# Shaping a minibinder for acyl carrier protein

The target is an acyl carrier protein from Actinomycetes.

Target sequence: MQDFTLDDLRRVMRASVGVDDSVDLESDIAGTEFTDLGYDSLALLEIVAKIDKEYGTAIPEDAVQDLTTPGKLAEYVRGRLPGAVAS

Starting binder: SPYMFLLYQMYNYFKENIPPGEVDELLAELERLFIELLEIHARASVDSPEYLAKRAQYREVWRRLEALERAARAAQ

Computed backbone of the complex, before any changes:
Amino acid sequence: MQDFTLDDLRRVMRASVGVDDSVDLESDIAGTEFTDLGYDSLALLEIVAKIDKEYGTAIPEDAVQDLTTPGKLAEYVRGRLPGAVAS
Amino acid sequence: SPYMFLLYQMYNYFKENIPPGEVDELLAELERLFIELLEIHARASVDSPEYLAKRAQYREVWRRLEALERAARAAQ
Repeated sequence: MQDFTLDDLRRVMRASVGVDDSVDLESDIAGTEFTDLGYDSLALLEIVAKIDKEYGTAIPEDAVQDLTTPGKLAEYVRGRLPGAVAS
Repeated sequence: SPYMFLLYQMYNYFKENIPPGEVDELLAELERLFIELLEIHARASVDSPEYLAKRAQYREVWRRLEALERAARAAQ
């Protein structure tokens, strides 16, 4: 029923504090490391927290180490949404 | 915590690149504020007034560390 796209993730990232204003979130960010986009450890925690609250997910802290780009994070969230079509 | 590991990488960077002195107190404060933010997050939203107030303190300490690092590099 609910979906999660890279644009949804851009919205959450834009709402998060700590981003250097020189970063273009409208570009193709899917393969760029969060750290290269100016998102530190605290900013990433806040992004995950907002996703969990808004979408009802429960992203494990252990999984965060492997979700180092927006594309990986968005894909992970899509696979954990209620009603998501699993492959 | 994987978030603490990433914080400690930046902690070590500042410690290696800023002369001893104020940096030690600022890094201790940064770590303390980070732990407090994790505690608030466990019981409240990252959008809550309590979290946001503490987050502002964390951001200020971070900016001071960046300023010290920048000043140290300019002196080389």

All structures and outcomes here are computed predictions, not measurements.

## Helix 3 and the tip of helix 1

The first candidate swaps Y to R at binder positions 51 and 58. Y51 hydrogen-bonds to target E46, and Y58 rests against target L42. Predicted binding is far weaker than for the starting design, which stays the parent. The variant cannot be placed reliably on the target, leaving no contacts to explain why.

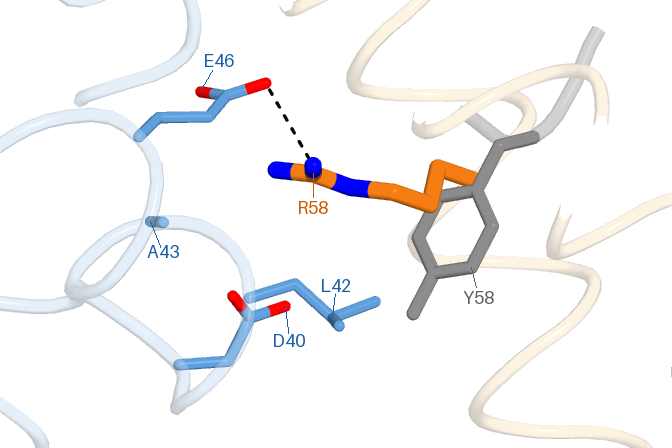
Y to R at position 58 near target L42 and E46, with the old side chain gray, the new one orange and target residues blue. Only one of the repeated predictions is pictured each time, with dashes for its possible hydrogen bonds; the text goes by what most predictions agree on, which may be fewer bonds.

Next comes P to Y at position 2, where proline touches target E61 and Q65. This swap is predicted to boost binding, and the candidate becomes the parent. Tyrosine also reaches target V64 and makes a backbone hydrogen bond with target E61, which now bonds to binder S1 too. The larger ring probably covers this patch more fully.

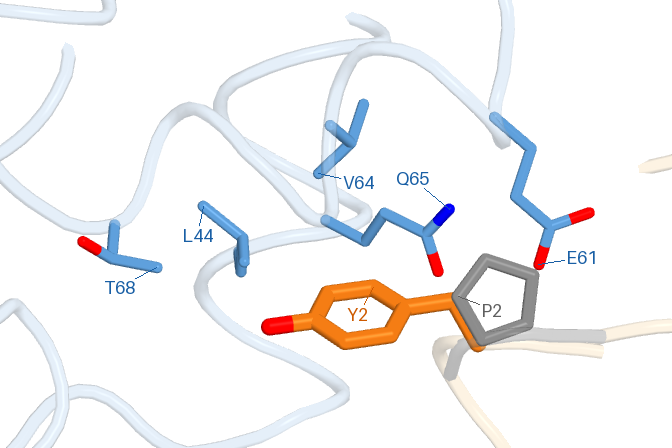
P to Y at position 2, beside target E61, V64 and Q65.

## Helix 2 and its neighbors

Three swaps come together: H to M at position 41, R to V at 55 and Y to M at 58. H41 touches target L45, R55 forms a salt bridge with target E46, and Y58 contacts target D40 and L42. The result is a poorer predicted binder. The binder shifts, bringing M41 against target A49, K50 and K53. Losing the salt bridge and the hydrogen bonds to target E61 may contribute.

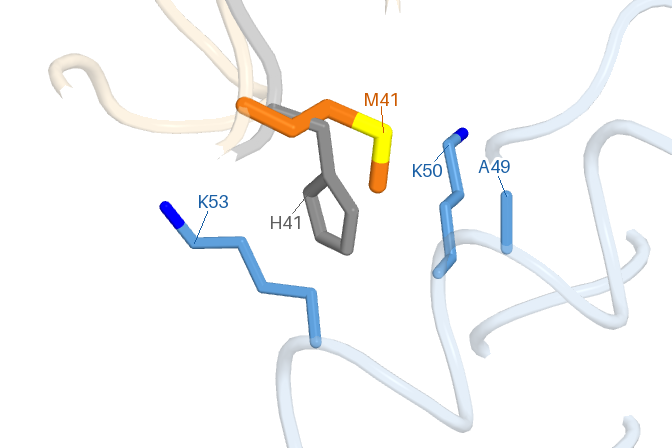
H to M at position 41 near target A49, K50 and K53, with the old binder overlaid on the new pose.

Swapping F to N at position 34 replaces a ring lying against target S41 and L42. Predicted binding weakens. Asparagine only grazes that leucine, suggesting that a small polar side chain covers it less well.

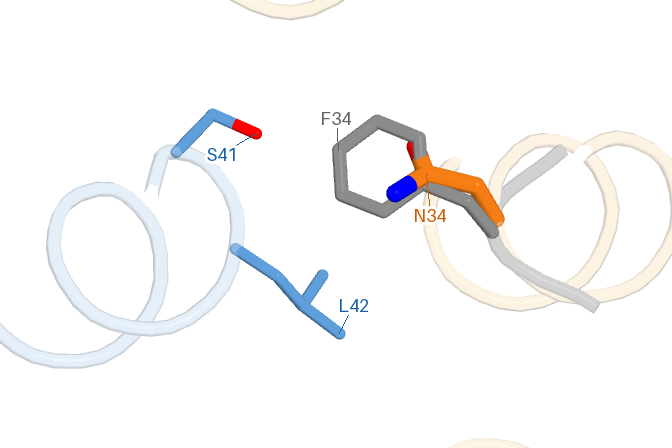
F to N at position 34, beside target S41 and L42.

Another candidate combines Y to R at position 2, Y to L at 3 and F to L at 34. Y2 touches target E61, V64 and Q65; Y3 contacts target S41, L44, L45, E61 and V64; F34 meets target S41 and L42. It is a far poorer predicted binder. R2 gains a salt bridge with target E61, but the binder moves, L3 finds no lasting partner, and binder L37 and H41 leave their target leucines. One new charge pair apparently cannot replace that much packing.

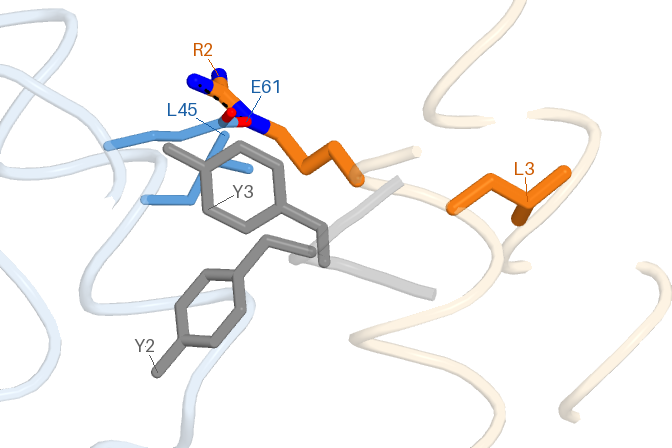
Y to R at position 2 and Y to L at 3 near target L45 and E61, with the old binder overlaid on the new pose.

## The loop and helix 3

In the binder's loop, V to Q at position 46 accompanies D to F at 47. V46 touches target A49, while D47 pairs with target K50 and K53. The swaps are predicted to diminish binding sharply. No dependable bound arrangement emerges, though removing a negative charge beside two lysines is a plausible cost.

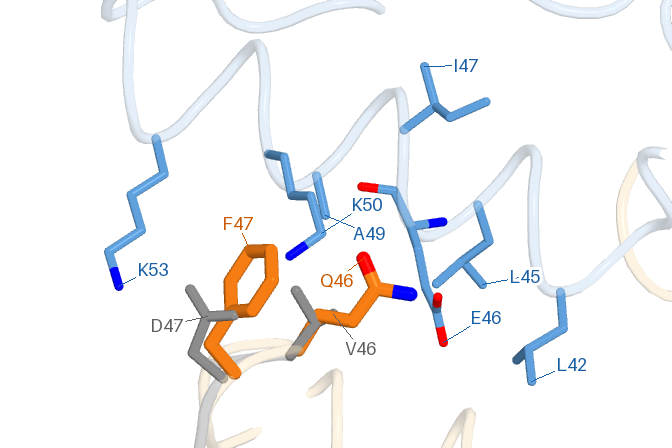
V to Q at position 46 and D to F at 47, overlaid on the parent's pose near target A49, K50 and K53.

Y to L at position 51 replaces the tyrosine that hydrogen-bonds to target E46. Predicted binding is about the same, and the parent stays. Leucine makes no consistent contact, while binder L38 picks up target L45. The tyrosine's hydrogen bond therefore looks dispensable here.

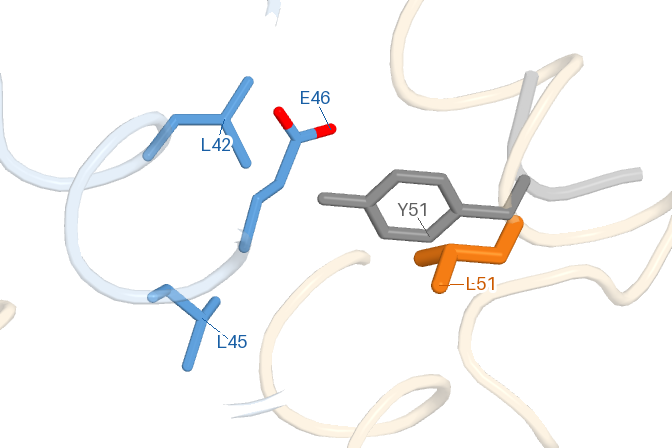
Y to L at position 51, near target L42, L45 and E46.

The next candidate carries L to F at position 7, Y to W at 51 and R to Y at 59. L7 brushes target S41, Y51 bonds to target E46, and R59 has no stable partner. Predicted binding is stronger, and all three swaps enter the parent. W51 keeps the hydrogen bond and adds target L42 and L45. Y59 lies against target V17, V19 and L42 and hydrogen-bonds to target D40, while F7 stays peripheral. Broader nonpolar coverage is a likely reason, though no swap can be credited alone.

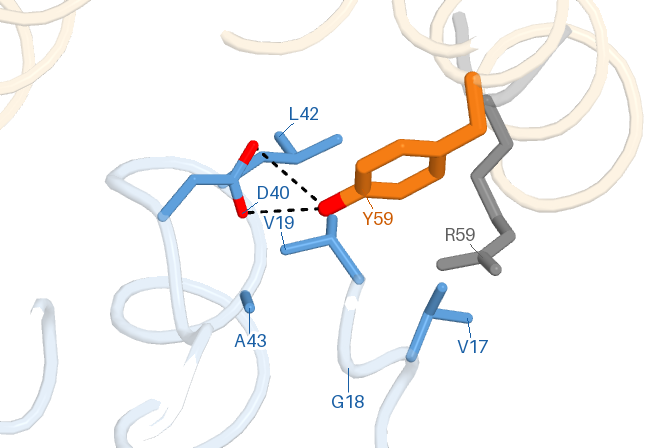
R to Y at position 59, among target V17, V19, D40 and L42.

E to V at position 66 alters a residue that just skims target V19. Predicted binding is essentially unchanged, and the swap is not kept. Valine holds no regular contact, consistent with a position at the interface's edge.

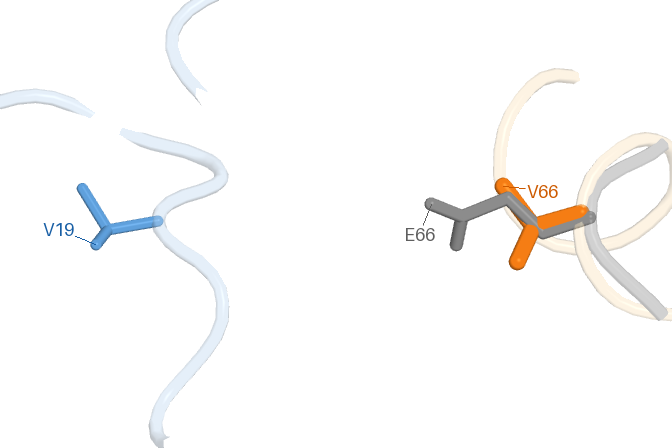
E to V at position 66, near target V19.

R to Y at position 55 exchanges the arginine paired with target E46. This is a much poorer predicted binder. Tyrosine settles against target V17, G18 and L42, while binder W51 loses its packing with target L42 and its hydrogen bond to target E46. Both the missing salt bridge and the disturbed neighbor probably matter.

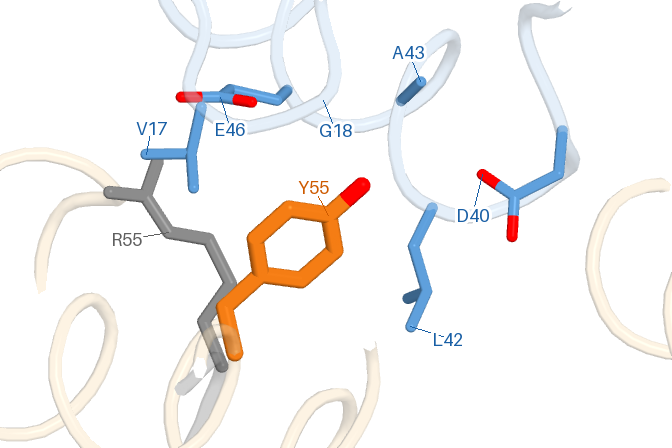
R to Y at position 55, near target V17, G18, L42 and E46.

## Around target L45 and the nearby lysines

Y to Q at position 3 comes with W to Y at 51 and W to L at 62. Y3 nestles among target L44, L45, E61 and V64; W51 contacts target L42, L45 and E46; W62 covers target V19 and D40. Together the swaps are predicted to diminish binding. Q3 contacts only target S41 and L45, Y51 keeps only target E46, and L62 scarcely reaches target D40. All three side chains shrink, so the cost may be shared.

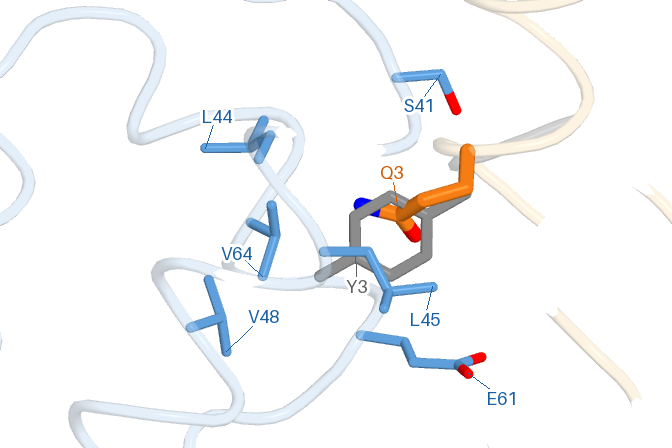
Y to Q at position 3, among target S41, L44, L45, E61 and V64.

D to E at position 47 lengthens the acid that pairs with target K50 and K53. Predicted binding holds level, so the parent keeps aspartate. Glutamate makes both salt bridges, suggesting that charge matters more than exact length.

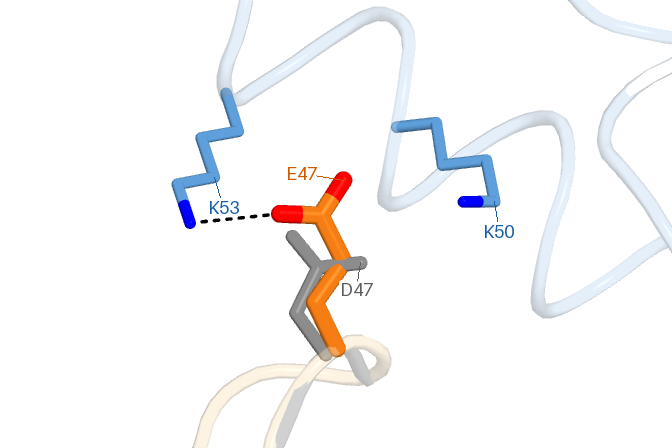
D to E at position 47, facing target K50 and K53.

V to E at position 46 is paired with Y to F at 58. V46 sits against target E46 and A49, and Y58 against target L42. Predicted binding is much weaker. F58 keeps the leucine contact, but the new glutamate hardly engages the target, and binder D47 loses its bridge to target K50. Repulsion from target E46 is plausible, although the missing tyrosine hydroxyl could also count.

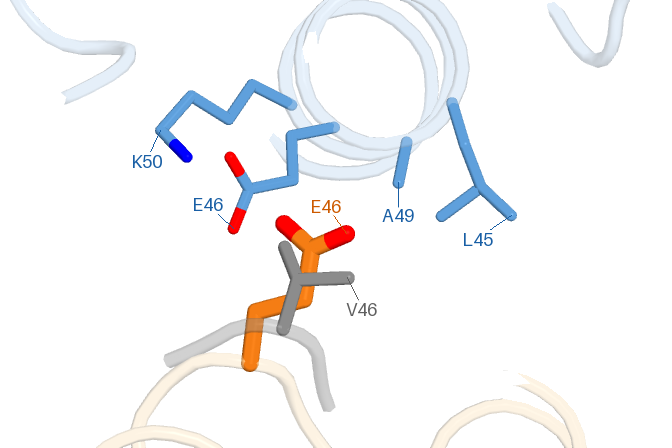
V to E at position 46, near target L45, E46, A49 and K50.

## Around target D40

This candidate swaps L to Y at position 6 and W to K at 62. L6 touches target S41, and W62 rests on target V19 and D40. It is a better predicted binder and becomes the parent. Y6 spreads across target T35, D40, S41 and L44 and hydrogen-bonds to the backbone of target Y39. K62 forms a salt bridge with target D40. The gain may come from wider packing, charge pairing or both.

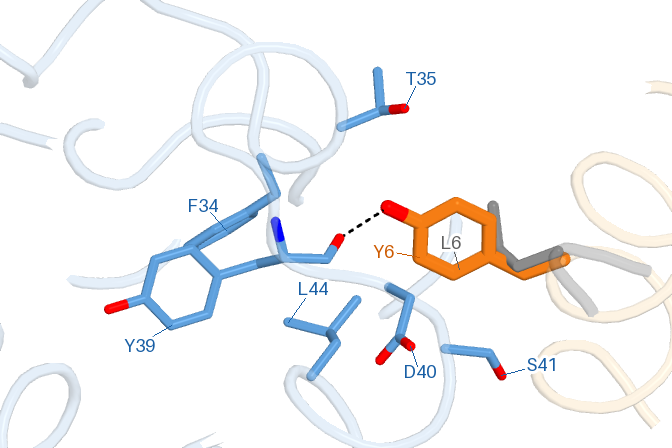
L to Y at position 6, among target T35, Y39, D40, S41 and L44.

Y to L at position 59 joins K to Y at 62. Y59 touches target V17 and L42 and hydrogen-bonds to target D40 and the backbone of target A43; K62 pairs with the same aspartate. Predicted binding is weaker. L59 retains only target V17, and Y62 has no settled contact. Binder Y58 gains a hydrogen bond to target D40, apparently too little to compensate.

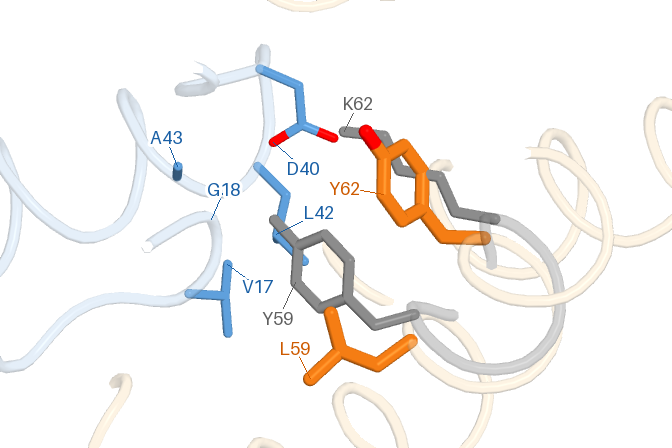
Y to L at position 59 and K to Y at 62, near target V17, D40, L42 and A43.

Another combination is S to N at position 45, R to Y at 55 and Y to E at 58. S45 hydrogen-bonds to target K53, R55 contacts target V17 and E46, and Y58 leans on target L42. These swaps are predicted to diminish binding greatly. The complex is too uncertain to read contacts from, although tyrosine at position 55 is already costly alone in an earlier parent.

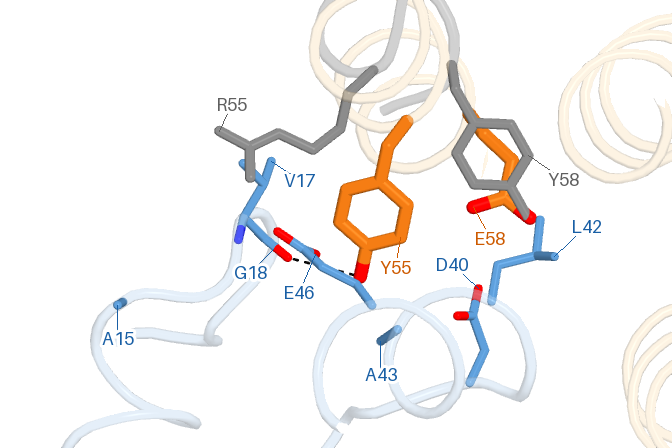
R to Y at position 55 and Y to E at 58, near target V17, D40, L42 and E46.

## What the target's surface favors

The best design overall is: SYYMFYFYQMYNYFKENIPPGEVDELLAELERLFIELLEIHARASVDSPEWLAKRAQYYEVKRRLEALERAARAAQ

It carries P to Y at position 2, L to Y at 6, L to F at 7, Y to W at 51, R to Y at 59 and W to K at 62. It is a far better predicted binder than the start, with a confidently modelled interface.

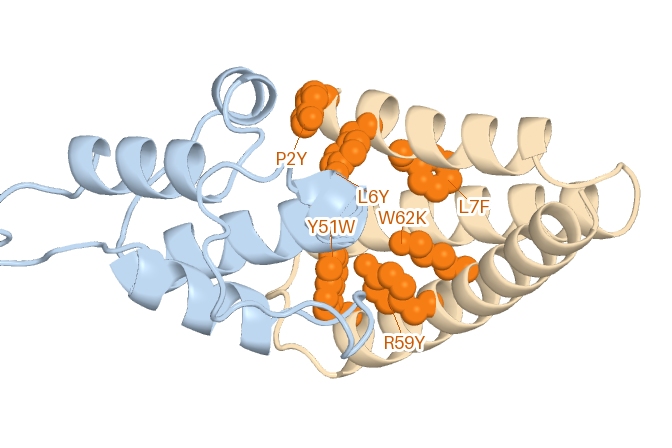
The whole final complex, with the target pale blue, the binder pale orange and side chains that differ from the start as orange spheres.

The predictions favor aromatic coverage of target L42, L44, L45 and V64. Binder Y2, Y3 and Y6 supply it from helix 1, F34 from helix 2, and W51, Y58 and Y59 from helix 3. Single swaps support Y2 and F34; the evidence for the others comes from combinations, and position 51 tolerates leucine in place of tyrosine.

Around that core, they favor complementary charges: arginine at binder position 55 for target E46, either acid at 47 for target K50 and K53, and, less certainly, lysine at 62 alongside Y59 for target D40.

They disfavor a small polar residue at binder position 34 and tyrosine at 55. Combined swaps also suggest avoiding smaller side chains at 3 and 59, loss of the acid at 47, and replacement of binder V46 or Y58.